Client: What is the most distinctive residue at this site on Cse2/CasB, the type I-E CRISPR-associated protein from Shewanella xiamenensis?

Consultant: A target arginine that pairs with three aspartates of the starting minibinder. All structures and effects on binding here come from computational prediction, not measurement.

Client: The target sequence is: MSNLSPELSCLRWWQTLFLPAEQLKEHGLQTAPTLYKAQLKRCDSLSAIMLTEGFRALWLSLPTEIIEKATEQDFACWATLAGVLVYVKRDSKQKLAQVAGNKADGDKSVVSELRFAQLQDAKNAEELLRRMRRVLQQVDHEASVIALIKDVQQWFVEHYNFRPERADKRIAVQWAMDYYRAASAKK

The starting binder is: SSEPFNFSNLGGLKRFLEEQQKKLDPNQARVLQLVKEFLQRAYDSGIPQTTGEITDDMLDIIDENEPDKKKRNELAEVIAELLRRAQ

Predicted starting complex, target first:
Amino acid sequence: MSNLSPELSCLRWWQTLFLPAEQLKEHGLQTAPTLYKAQLKRCDSLSAIMLTEGFRALWLSLPTEIIEKATEQDFACWATLAGVLVYVKRDSKQKLAQVAGNKADGDKSVVSELRFAQLQDAKNAEELLRRMRRVLQQVDHEASVIALIKDVQQWFVEHYNFRPERADKRIAVQWAMDYYRAASAKK
Amino acid sequence: SSEPFNFSNLGGLKRFLEEQQKKLDPNQARVLQLVKEFLQRAYDSGIPQTTGEITDDMLDIIDENEPDKKKRNELAEVIAELLRRAQ
């Protein structure tokens, strides 16, 4: 097990799936079996994800205290992350909502307002997974992995623990600010 | 949205899609044909579905059948207008 934060452990797990072996050696990591990606990409539900070797590898990479203290909702959060992150092929510095808002051709954003609104309206983890995968496909599978990890964690906190009273701290509002700022950019 | 999808003007929605099919390339027209057939099946099932569920299914039909992301966005705009007409 590691001294890493759970977020960094998850990032390292993603790296074992997508980075070439040379880059993994810099972190003391080995390439994950290609089976992990294939199985996770085909799962359409959290229950299916929870039964995969790829998810088990993520789960067992987390700090021991995180595993021991995890609630049902924490377990679901990590399963959701496994299903979302397997759809990210390339890490970058831009958050998902920023990339989604970037202009494609003309004045239209890479991700349509309808698809973005559906993501903002997710009511449960299954909808979040389905709609994030749709957005990731539209942005050619490239977004900040660490920001996605934090976004999904925040989404779960808001839906199962505590929704911030200030609107500007809520994840859907933060996504809207990122999306429309990117959609409005000229330079 | 968690509101039930309004099928009361399904005929009007189908006619709107048919008009859009005439303006689009052959594959986009085929995708809208699949959406039309989906809406009819959803109505015929008698099972209430939310607007969010119907929308997810229509977008998945687009994504499964149109490989070009720009054309997927064009089709999503058609779906957005369909949803406005259904409300």

Consultant: That arginine is Arg134. Binder helix 3 faces it and neighbouring Arg115, Arg130 and Arg131, while helix 4 reaches target Leu114 and Gln138. Each trial modifies the template, the best binder so far.

Client: The first trial combines Thr55Glu, Glu77Arg and Ile79Met. Thr55 and Ile79 rest on target Leu114, Thr55 also on Gln118, and Glu77 grazes Lys108 and Ser112. What happens?

Consultant: Predicted affinity falls sharply, and no reliable pose emerges. Longer side chains may crowd Leu114, or the arginine may repel Lys108.

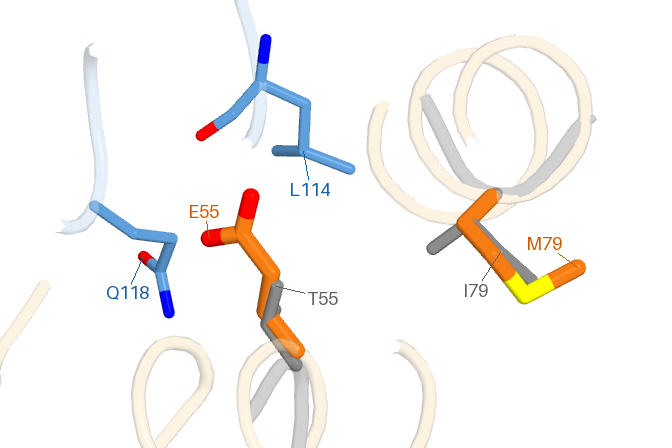
Thr55Glu and Ile79Met overlaid on the template's pose near Leu114 and Gln118, with old side chains gray, new ones orange and target residues blue. In every panel, a dashed line is a polar contact in that particular model; the description keeps to bonds found in a majority of the models.

Client: What about Arg72Tyr with Ala76Leu? Arg72 hydrogen-bonds to target Gln138 near like-charged Arg115; Ala76 brushes Ser112, Leu114 and Arg115.

Consultant: A large predicted loss, with the binder's placement uncertain. The ring or the leucine may fit poorly beside Arg115.

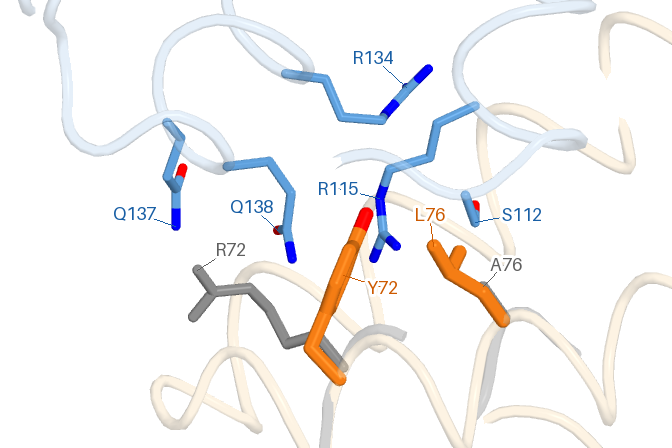
Arg72Tyr and Ala76Leu overlaid on the template's pose near Ser112, Arg115 and Gln138.

Client: And Tyr43Lys with Lys70Tyr? Tyr43 has no lasting target contact; Lys70 forms a salt bridge with target Asp105.

Consultant: The pair outperforms in silico and becomes the template. Tyr70 lies against target Ala104 and Asp105, and binder Lys69 gains contact with Val110. That packing may outweigh the lost bridge, though Lys43 could contribute indirectly.

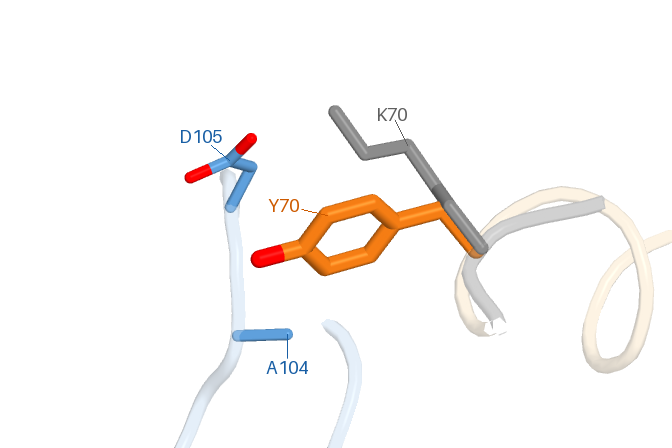
Lys70Tyr beside Ala104 and Asp105.

Client: Next come Lys69Pro and Tyr70Ala. Lys69 touches target Val110, pairs with Asp140 and has a backbone hydrogen bond to Gln138; Tyr70 meets Ala104 and Asp105.

Consultant: They are predicted to be tolerated, with essentially no change, so the template stays. Pro69 keeps only the backbone bond and Ala70 loses contact, suggesting that neither previous side chain is essential.

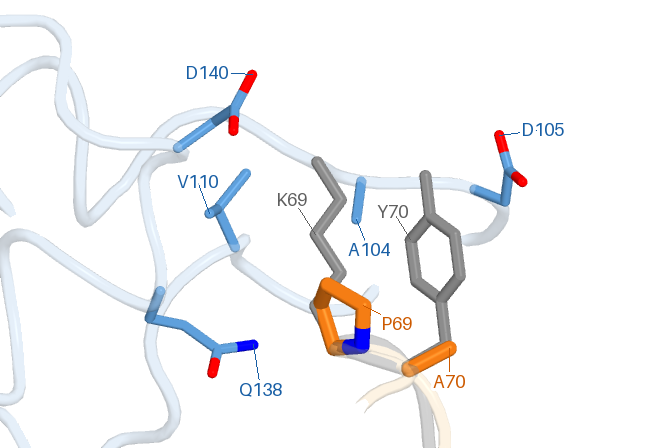
Lys69Pro and Tyr70Ala near Asp105, Val110, Gln138 and Asp140.

Client: How do Asp56Pro and Asp57Gln fare? Asp56 bonds to target Gln118 and pairs with Arg130, Arg131 and Arg134; Asp57 pairs with Arg130.

Consultant: They are far inferior by the score and yield no dependable pose. Two charges facing the arginines disappear, and proline may also distort helix 3.

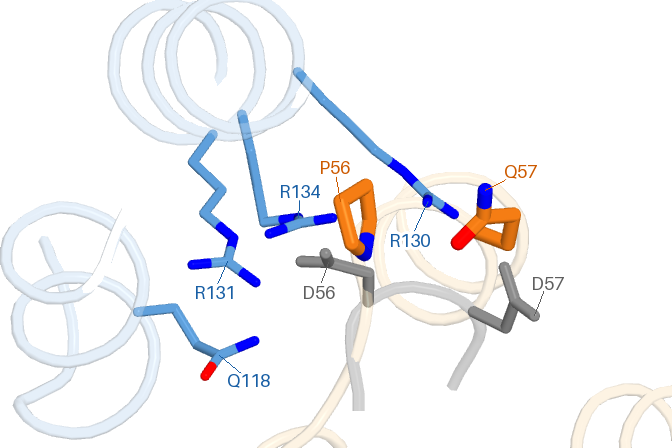
Asp56Pro and Asp57Gln overlaid on the template's pose near Arg130, Arg131 and Arg134.

Client: What of Arg72Gln with Ala76Val? Arg72 still bonds to target Gln138 near Arg115, and Ala76 only skims the surface.

Consultant: Predicted affinity rises, and both replacements are carried forward. Gln72 hydrogen-bonds to target Arg115 and Gln138, while Val76 nestles against Leu114. Relieved repulsion and modest added packing plausibly outweigh losses elsewhere, including binder Asp63's bridge to Arg134.

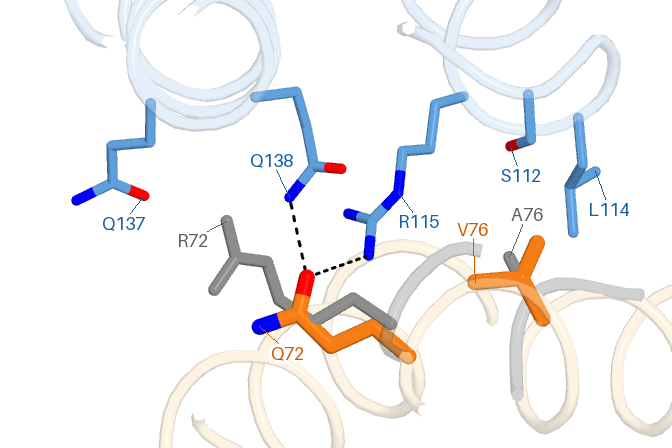
Arg72Gln and Ala76Val near Leu114, Arg115 and Gln138.

Client: Now Gln21Met, Tyr70Lys and Val76Asp. Neither Gln21 nor, in this template, Tyr70 holds a steady contact; Val76 touches target Leu114.

Consultant: A predicted gain, making this the template. Asp76 forms a salt bridge with target Arg115 and a hydrogen bond with Ser112, although Gln72 loses its Arg115 bond. Met21 stays out of contact and Lys70 merely grazes Asp105, so the aspartate is the likeliest cause, though it is not isolated.

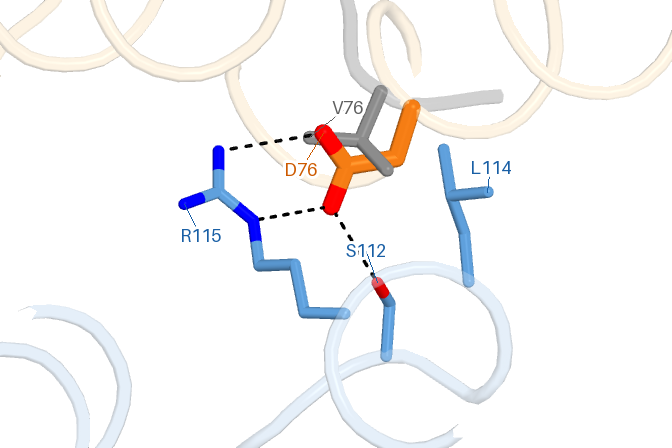
Val76Asp beside Ser112, Leu114 and Arg115.

Client: How about Leu59Glu, Asn73Gln and Glu77Phe? Leu59 lies against target Arg115 and Arg134, Asn73 brushes the region around Ser109, and Glu77 pairs with Lys108.

Consultant: The variant underperforms badly in silico. Glu59 bridges to Arg115 and Gln73 bonds to the backbone of target Ser109 and Val110, but Phe77 loses Lys108 and binder Gly52 loses its backbone bond to Gln118. Leucine may suit the arginines' nonpolar stems better than another charge does.

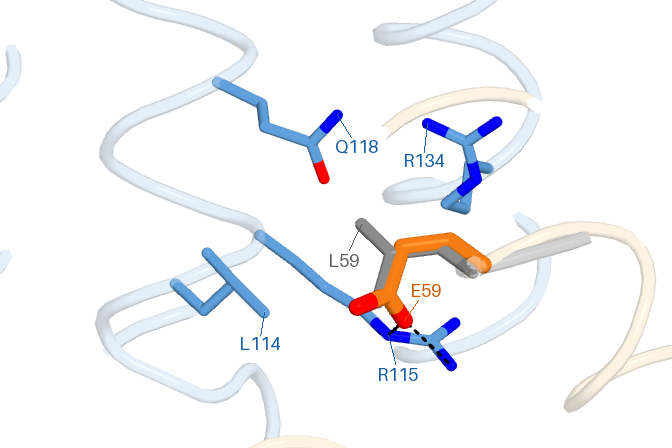
Leu59Glu near Leu114, Arg115 and Arg134.

Client: And Leu59Ser with Gln72Met? Leu59 contacts those same arginines, and Gln72 hydrogen-bonds to target Gln138.

Consultant: Predicted affinity falls steeply. Ser59 bonds to target Gln118 and still touches Arg134 but leaves Arg115; Met72 contacts Arg115 and Gln138 without hydrogen bonding. Lost hydrophobic bulk at 59 or lost polarity at 72 could be responsible.

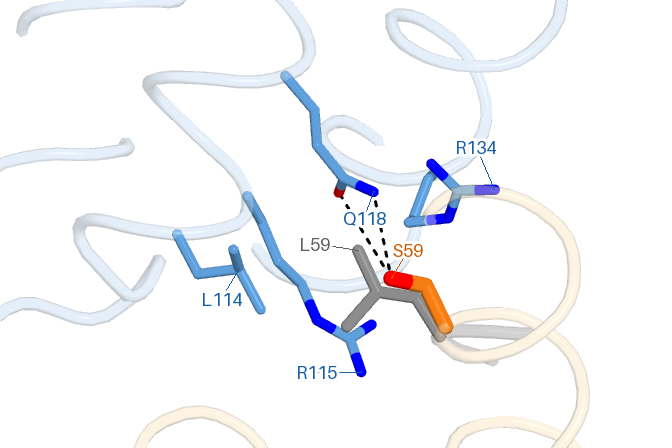
Leu59Ser near Arg115, Gln118 and Arg134.

Client: What do Thr55Val and Asp63Phe do? Thr55 touches target Gln118, and Asp63 pairs with Arg115.

Consultant: Together they are predicted to be very damaging. Val55 keeps its contact, while Phe63 settles against target Arg134, Gln137 and Gln138. Aromatic packing probably cannot substitute for the salt bridge, although the missing threonine hydroxyl may also matter.

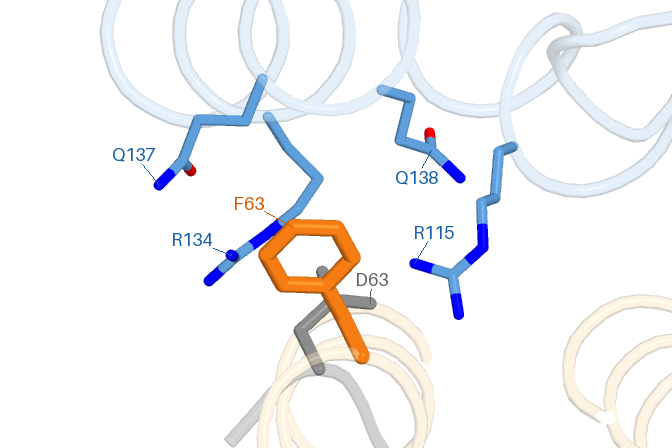
Asp63Phe near Arg115, Arg134 and Gln138.

Client: Next, Lys69Leu with Asp76Phe. Lys69 hydrogen-bonds to target Gln138 and the Val110 backbone; Asp76 holds Ser112 and Arg115.

Consultant: The result is a large predicted loss, without a credible pose. Since proline was tolerated at 69 in an earlier template, suspicion falls on Phe76, which removes a charge and adds bulk where the leucine variant also fared poorly.

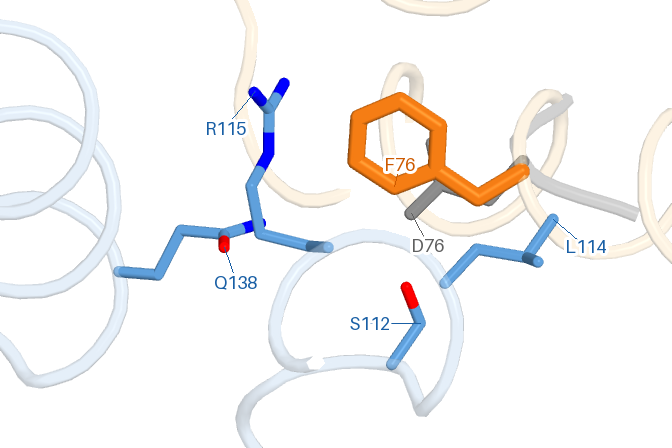
Asp76Phe near Ser112, Leu114 and Arg115.

Client: What about Gly52Arg, Thr55Ser and Ile79Lys? Gly52's backbone bonds to target Gln118, Thr55 leans on that glutamine, and Ile79 touches Leu114.

Consultant: This set is markedly inferior by the score, and its placement is unresolved. It brings two positive charges to an already positive surface and removes a hydrophobic partner of Leu114; either could hurt.

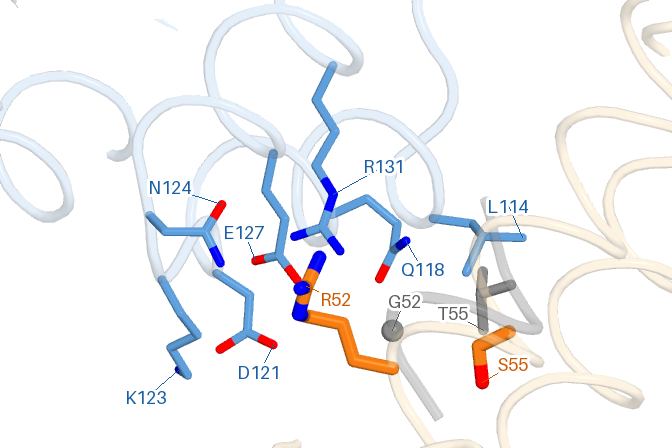
Gly52Arg and Thr55Ser overlaid on the template's pose near Gln118, Asp121 and Arg131.

Client: And Thr55Val, Ile62Val and Asp63Arg? Thr55 contacts target Gln118, Ile62 grazes Arg115, and Asp63 pairs with it.

Consultant: They underperform heavily in silico. Both valines preserve those contacts, but Arg63 bonds to target Gln137 instead of Arg115. Charge reversal is a plausible cause, though this variant shares Thr55Val with the Asp63Phe trial, leaving the blame uncertain.

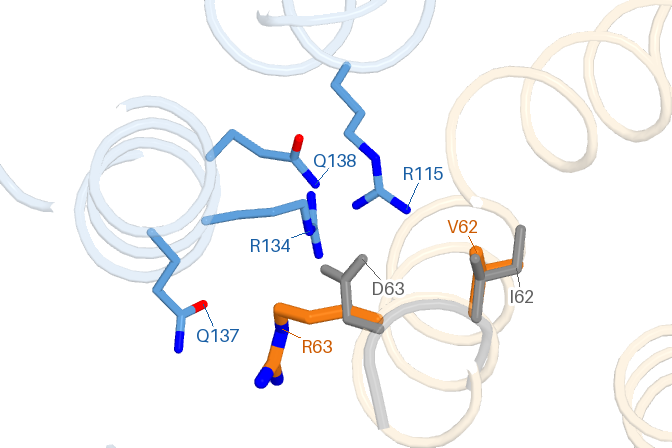
Asp63Arg and Ile62Val near Arg115, Arg134 and Gln137.

Client: How do Asp56Tyr and Asn73Thr compare? Asp56 bridges to target Arg131 and Arg134 and bonds to Gln118; Asn73 skims Lys108, Ser109 and Ser112.

Consultant: Predicted affinity falls a long way. Thr73 touches Lys108, and Tyr56 lies against the arginines but forfeits the bridges and the Gln118 bond. Binder Asp57 and Asp60 also lose Arg130, suggesting that the ring unsettles the wider charge network.

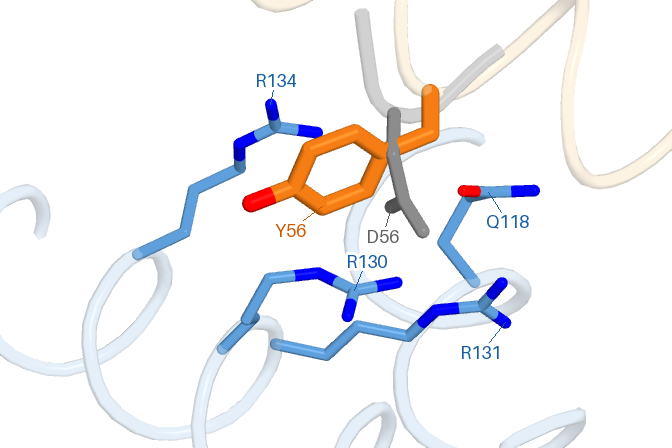
Asp56Tyr near Gln118, Arg130, Arg131 and Arg134.

Client: What about Asp63Ile with Ile79Met? Asp63 pairs with target Arg115, and Ile79 rests on Leu114.

Consultant: The combination is predicted to be severely damaging, and no trustworthy pose results. Losing the acid fits the other trials at 63, but Met79 also appeared in an earlier poorly scoring variant, so either may contribute.

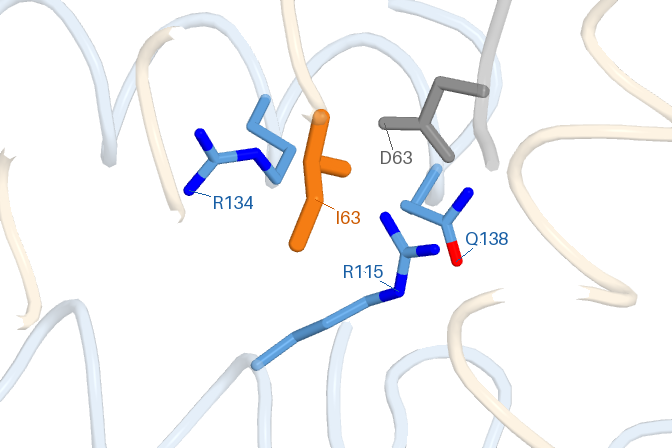
Asp63Ile overlaid on the template's pose near Arg115, Arg134 and Gln138.

Client: Which design is best overall?

Consultant: The template from the seventh trial, carrying Gln21Met, Tyr43Lys, Arg72Gln and Ala76Asp relative to the start, with lysine restored at 70. It is far superior to the start by the score, and its predicted interface is confident.

Its sequence is: SSEPFNFSNLGGLKRFLEEQMKKLDPNQARVLQLVKEFLQRAKDSGIPQTTGEITDDMLDIIDENEPDKKKQNELDEVIAELLRRAQ

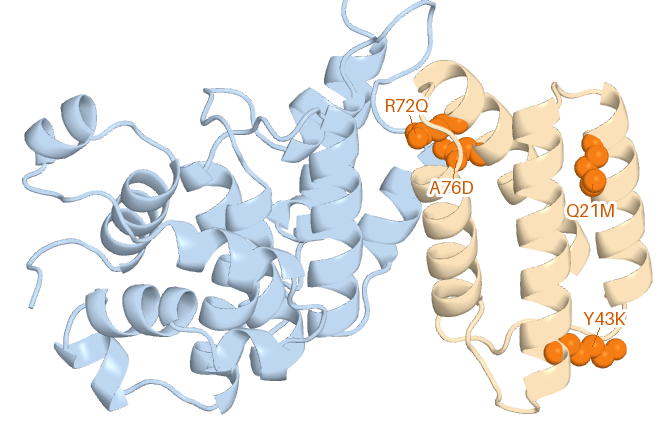
The final complex, with the target pale blue, the binder pale orange and side chains differing from the start as orange spheres.

Client: So what does this target want from a binder?

Consultant: The predictions favor acids facing its arginines: binder Asp56, Asp57 and Asp60 against Arg130, Arg131 and Arg134, and Asp63 and Asp76 against Arg115, with Glu77 near Lys108. They favor hydrophobic Leu59 against the arginine stems, Ile79 on target Leu114, neutral, polar Gln72 at target Gln138, and retaining Gly52 and Thr55 beside target Gln118. Binder positions 69 and 70 appear more permissive.

Because replacements come in groups, individual contributions remain inferred. Still, the predictions argue against adding positive charge near the arginines, exchanging the aspartates for proline or hydrophobic residues, making position 59 polar, or putting a bulky side chain at 76.